# A nanobody interface on an HPt domain-containing protein

A helical phenylalanine stands out in the binding site of this target, an HPt domain-containing protein from Bacillota. Side chains from two loops of the starting nanobody, CDR2 and CDR3, gathered around its ring.

Target sequence: MQTFKEIFEAYGADYETTMERFMGSEETYREFLDMLFDDDNLANLGEAIESGNLDMAFEAAHTLKGVAGNMGLKRLYEAVCDMVDPLRRREQRNDYDVLYESVKTEFHEVDKLRQSLKKGERI

Starting nanobody: QVQLVESGGGLVQAGGSLRLSCAASRRLSSLMAMAWFRQAPGKEREFVAKIIIFPSYTTYGDSVKGRFTISRDKGKNTVYLQMDSLKPEDTAVYYCAAAEDINLGTGEDVMTYWGQGTQVTVSS

Modelled complex:
């Protein structure tokens, strides 16, 4: 059986720093993770990239960056930063779809973390 | 860089209502939280309400829970404080605050930007 802390740190996240922001409430942290997957921020980013709307793409990516950073989701945060930096400048690029695929991959890994934290225990 | 401007304060009779507004000088996609604090004469500044911008999550101080409601304009960095069933004890300067971090703590020290305050006076 693994604790929340053990699962969270095995993902590569800093438990103490993150939980301080959530007043030590693992329950509240789980609620925020669920809200992240209830919202369509990731899909909105994908639609913005496909339509070439760099303003909407930046807004969606920057929102994901803020949440990922504040929730200690290091790998997702770094993947989103790779998009946010050029999107902040509204750079025309032909690789935003590749960067978006990396973000989707890390978002899926966060979903695995979320499911593991719901179990909370090793079998 | 971010300036917060409160409005909507004034004089109101006990049992009445007021709605405060707080507008950021420009929209910032990096703001994660906005909050209201208040300071009555001779007292420490106290937490009133906080809203996390995304995901949307609200918390309230015990003395205002059930009477005050914090809300925001979707897509803008503007928040409102609806104050109902006002009491003389609600008389204070109300300050808007904002932060770039998600932090569920109610302390002043987690807020980065502050407004200049708006006076609310509740007469008996």

All structures and binding effects described here were predicted by computation, and none was measured. Numbering is sequential along each chain rather than by an antibody scheme. Each trial mutated the parent, the best nanobody up to that point.

## The loops around target Phe32

Trial 1 combined Met32Val, Pro55Met and Gly105Ile. Binder Met32 (CDR1) had rested on target Gly66 and Val67, Pro55 (CDR2) on target Phe32 and Met35, and Gly105 (CDR3) had grazed target Met23. Computed binding went down sharply. No reliable pose emerged, and the loss could not be assigned to one mutation.

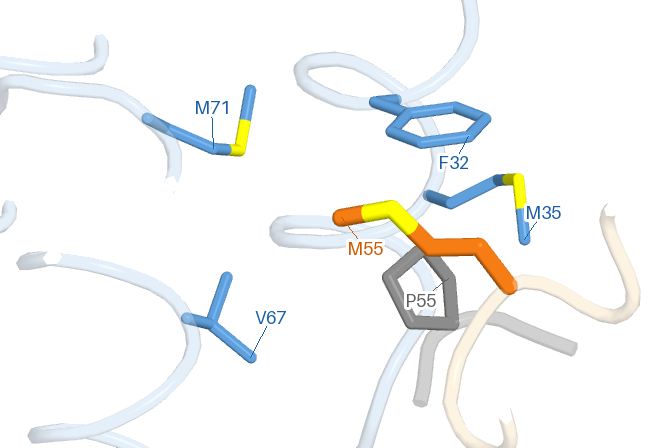
Pro55Met near target Phe32, Met35, Val67 and Met71, with the old side chain gray, the new one orange and target residues blue. Only one of the repeated predictions is pictured each time, with dashes for its possible hydrogen bonds; the description keeps to bonds found in a majority of the models.

Trial 2, Ile102Arg, replaced a CDR3 residue that lay against target Phe32 and Asn70 and hydrogen-bonded to Asn70 through its backbone. The modelled interface deteriorated greatly, leaving the pose uncertain. A long, charged side chain probably suited this partly nonpolar spot poorly.

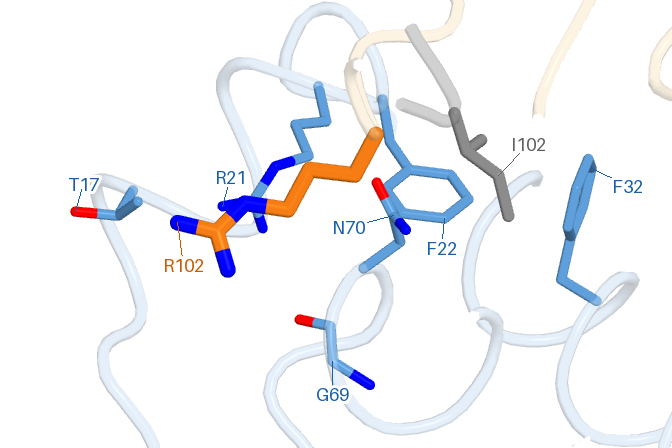
Ile102Arg, overlaid on the parent's pose, near target Arg21, Phe22, Phe32 and Asn70.

Trial 3 introduced Ser30Gly, Tyr57Arg and Asn103Leu. Tyr57 (CDR2) had leaned on target Phe32, while Ser30 skimmed target His62 and Asn103 skimmed target Glu20 and Arg21. The set was predicted to weaken binding. The variant could not be placed with confidence; loss of the aromatic contact was one possible cause.

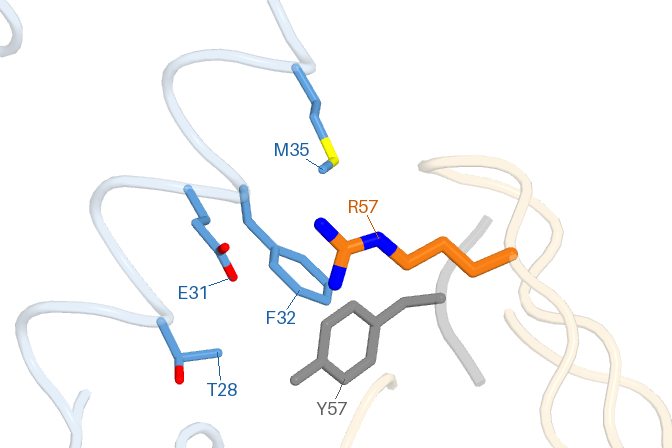
Tyr57Arg beside target Thr28, Glu31, Phe32 and Met35.

In trial 4, Tyr57Asn alone changed that neighbor of target Phe32. The variant was far inferior by the score and had no dependable pose. A short, polar amide presumably could not cover the phenyl ring as tyrosine had.

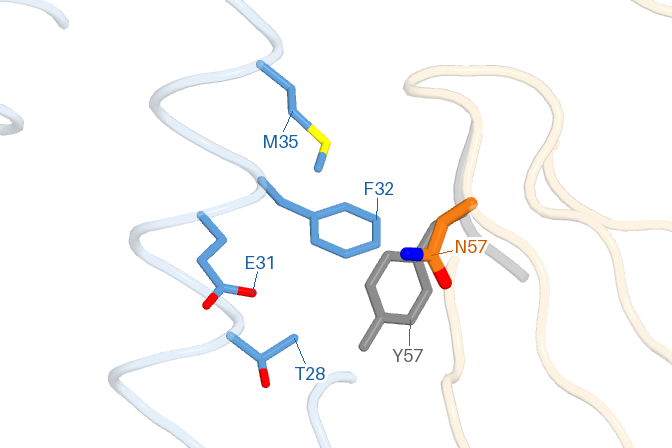
Tyr57Asn beside target Thr28, Glu31, Phe32 and Met35.

## CDR1 and the flanking contacts

Trial 5 joined Arg27Phe, Ser30Asp and Leu104His. Arg27 had formed a salt bridge with target Glu59, and Ser30 had brushed target His62. Leu104 had nestled against target Phe22, Met23 and Thr28, with a backbone-to-backbone hydrogen bond to target Arg21. The mutations were expected to reduce affinity severely. No convincing pose remained, perhaps because a charge pair and a nonpolar anchor were removed together.

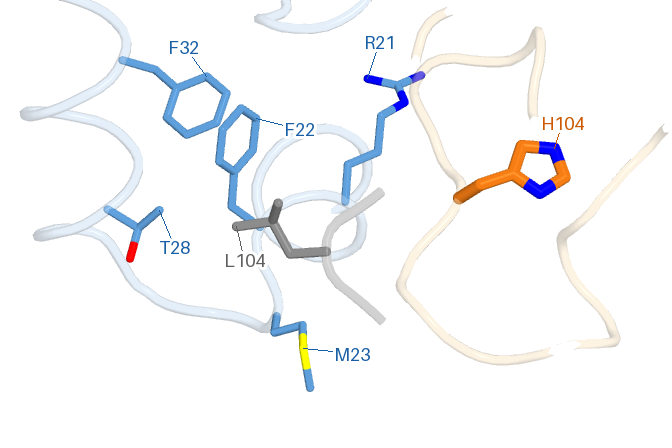
Leu104His, overlaid on the parent's pose, near target Arg21, Phe22, Met23 and Thr28.

Trial 6 made Tyr57Pro, again at the tyrosine lying on target Phe32. Computed binding went down. Proline still touched Phe32, but its small ring probably offered less surface, consistent with the earlier substitutions here.

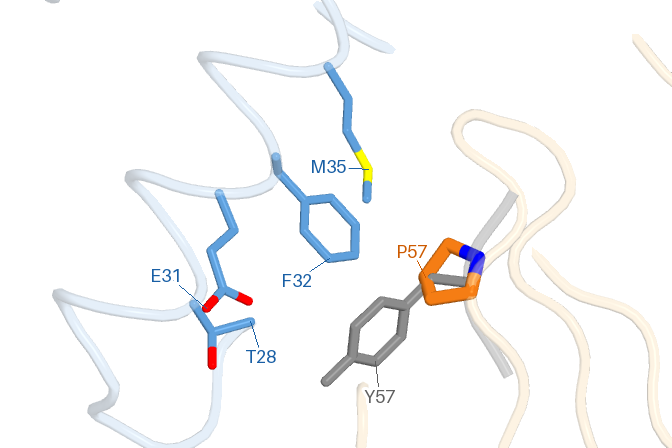
Tyr57Pro beside target Thr28, Glu31, Phe32 and Met35.

Trial 7, Ser29Glu, altered a serine that sat against target His62 and hydrogen-bonded to it. Predicted binding was essentially unchanged, and the parent was retained. Glu29 only grazed target Thr63, suggesting that the His62 bond was dispensable in this background.

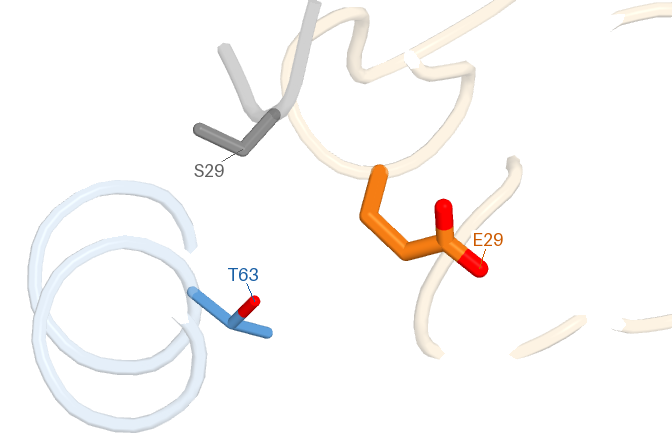
Ser29Glu near target Thr63, with the parent overlaid on the variant's pose.

Trial 8 comprised Met32Asp, Leu104Phe and Gly105Ser. Met32 had covered target Gly66 and Val67, Leu104 had met target Arg21, Phe22, Met23 and Thr28, and Gly105 had skirted target Met23. The modelled interface deteriorated badly, and the pose was unresolved. A carboxylate on a nonpolar patch or crowding by the larger ring could have been responsible.

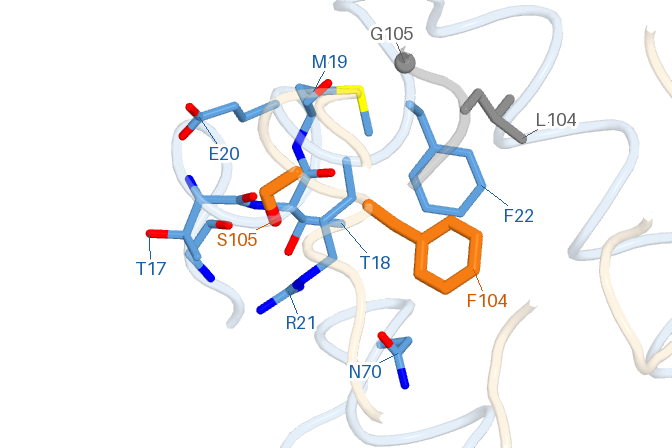
Leu104Phe and Gly105Ser, overlaid on the parent's pose, near target Glu20, Arg21, Phe22 and Asn70.

Trial 9 isolated Ser30Gly, at the fringe of target His62. The variant was about level by the score and was not adopted. Glycine kept the same faint contact, so the loss in trial 3 more likely arose from the other mutations.

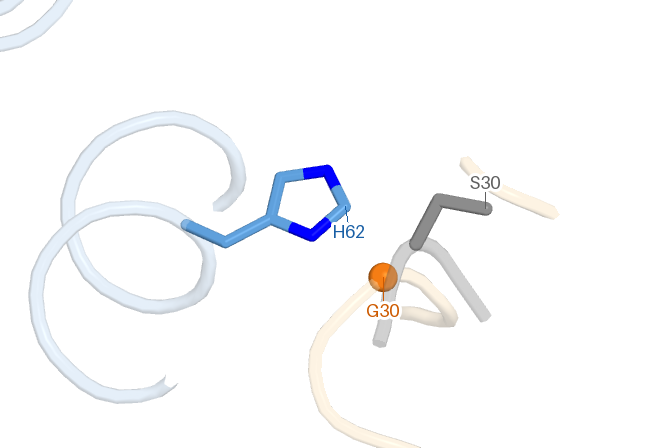
Ser30Gly beside target His62.

## The surface around target Val67 and Asn70

Trial 10 brought together Arg27Lys, Phe54Tyr and Pro55Asn. Arg27 had paired with target Glu59; Phe54 (CDR2) had contacted target Asp39, Asn41, Thr63 and Val67; and Pro55 had rested on target Phe32 and Met35. The modelled interface improved, and this variant became the parent. Lys27 scarcely reached Glu59, while Asn55 stayed on Met35. Tyr54 lay against target Phe32 and Val67 and hydrogen-bonded to the Phe32 backbone. CDR2 may have seated better, although no single mutation could be credited.

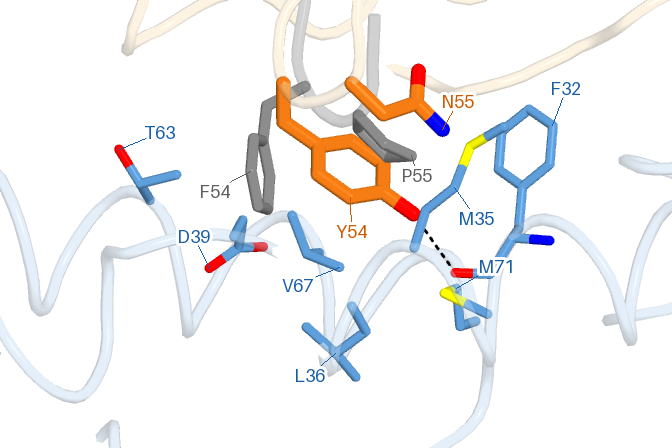
Phe54Tyr and Pro55Asn near target Phe32, Met35, Asp39 and Val67.

Trial 11 applied Ser30Arg, Asp101Ala and Ile102Ala. Ser30 and Asp101 had lightly touched target His62 and Asn70, respectively. Ile102 had contacted target Phe22, Phe32 and Asn70, retaining its backbone bond to Asn70. Computed binding fell steeply, with no trustworthy pose. Alanine may have left a gap where isoleucine had been, though the other mutations could have contributed.

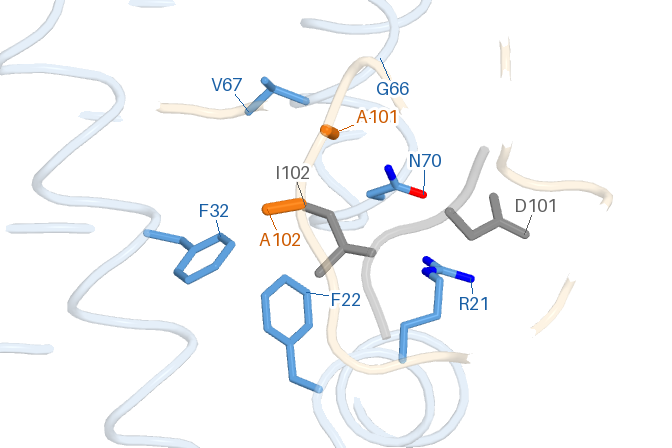
Ile102Ala and Asp101Ala near target Phe22, Phe32 and Asn70.

Trial 12 consisted of Met32Tyr, Tyr54Thr and Asn103Val. Met32 had lain on target Gly66 and Asn70, Tyr54 had engaged target Phe32 and Val67, and Asn103 had skimmed target Glu20, Arg21 and Met23. The combination was predicted to weaken binding greatly. Its placement was uncertain; removing a ring at position 54 and adding one against the helix at position 32 were both plausible causes.

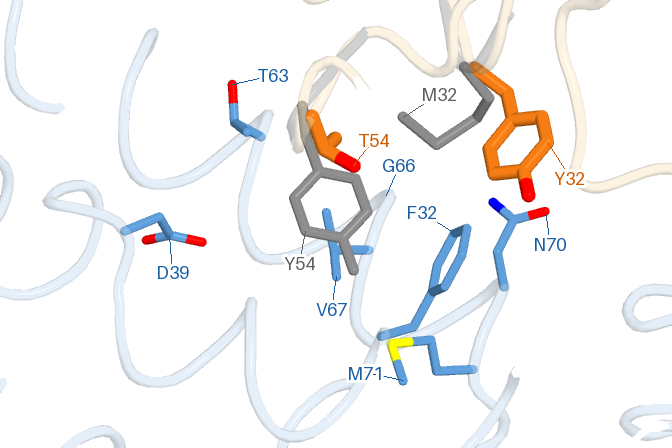
Tyr54Thr and Met32Tyr, overlaid on the parent's pose, near target Phe32, Gly66, Val67 and Asn70.

Trial 13, Asp101Glu, lengthened an acidic side chain that just reached target Asn70. The mutation was expected to enhance affinity and was carried forward. Glu101 remained marginal to Asn70, so its own contacts did not explain the gain. Binder Ser29 regained its packing and hydrogen bond with target His62, hinting at a shift in the overall fit.

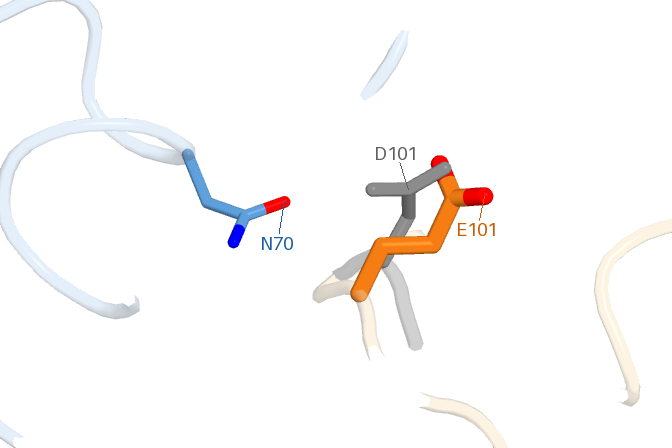
Asp101Glu beside target Asn70.

Trial 14, Ile102Val, removed one carbon from the residue lying on target Asn70 and bonded to it through the backbone. The variant was much inferior by the score. Valine preserved both interactions, yet Ser29 lost its hold on target His62 and Tyr54 its bond to target Phe32. Isoleucine's exact shape may have steadied the whole pose, in keeping with the arginine and alanine variants.

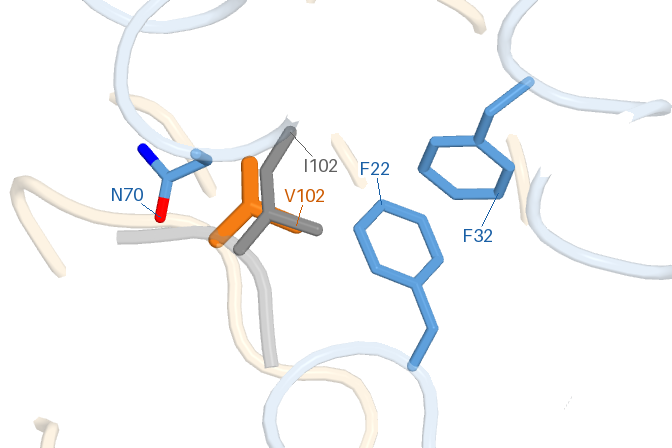
Ile102Val near target Phe22, Phe32 and Asn70.

In trial 15, Tyr54Phe removed the hydroxyl from a residue that contacted target Phe32, Leu36 and Val67 and hydrogen-bonded to the Phe32 backbone. Computed binding went up, and the mutation was kept. Phe54 gave up the bond, held the nonpolar contacts and also reached target Asp39. A plain ring apparently suited this largely hydrophobic surface better, casting doubt on the hydroxyl as the source of the gain in trial 10.

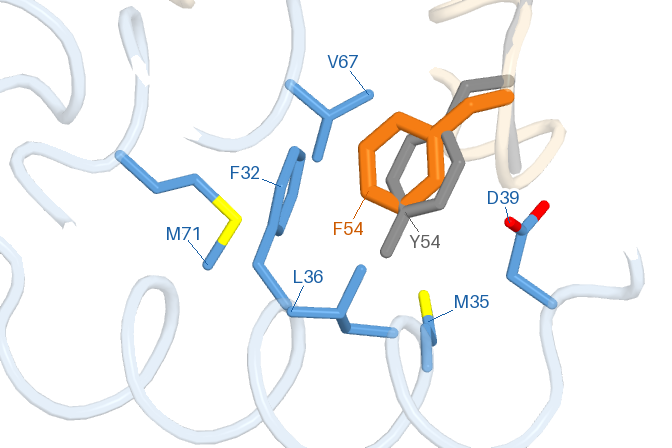
Tyr54Phe near target Phe32, Leu36, Asp39 and Val67.

## The interface as a whole

The best design came from trial 15 and differed from the start by Arg27Lys, Pro55Asn and Asp101Glu. It was far superior by the score, with a confidently predicted interface that included a salt bridge from framework Lys74 to target Asp40.

Final nanobody: QVQLVESGGGLVQAGGSLRLSCAASRKLSSLMAMAWFRQAPGKEREFVAKIIIFNSYTTYGDSVKGRFTISRDKGKNTVYLQMDSLKPEDTAVYYCAAAEEINLGTGEDVMTYWGQGTQVTVSS

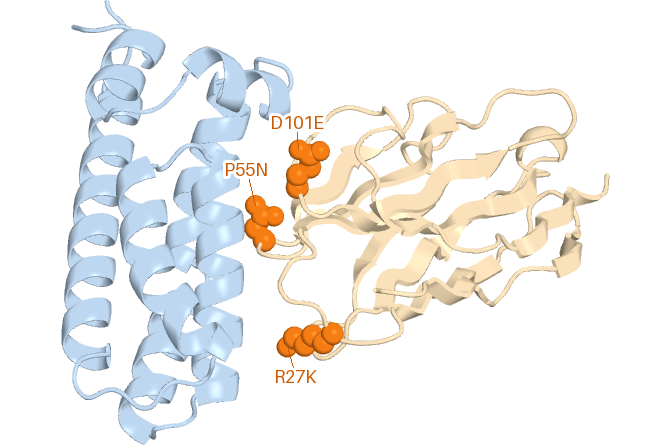
The final complex, with the target pale blue, the binder pale orange and side chains differing from the start as orange spheres.

The predictions favored a mostly hydrophobic cluster around target Phe32, supplied by binder Ile52, Phe54, Tyr57 and Leu104. Position 54 did best with phenylalanine, position 57 with its large aromatic ring, and position 102 with isoleucine against target Asn70. Ile102 and Leu104 also provided backbone hydrogen bonds to target Asn70 and Arg21. Keeping Met32 on target Gly66 and Val67 and Leu104 on target Phe22 appeared prudent, although both were changed only in combinations.

At the rim, the predictions preferred glutamate to aspartate at binder position 101, accepted Lys27 with Asn55, and tolerated Glu29 or Gly30. They argued against trading Tyr57 for a small or polar residue, and against putting a charge at position 102 or shortening it by even one carbon.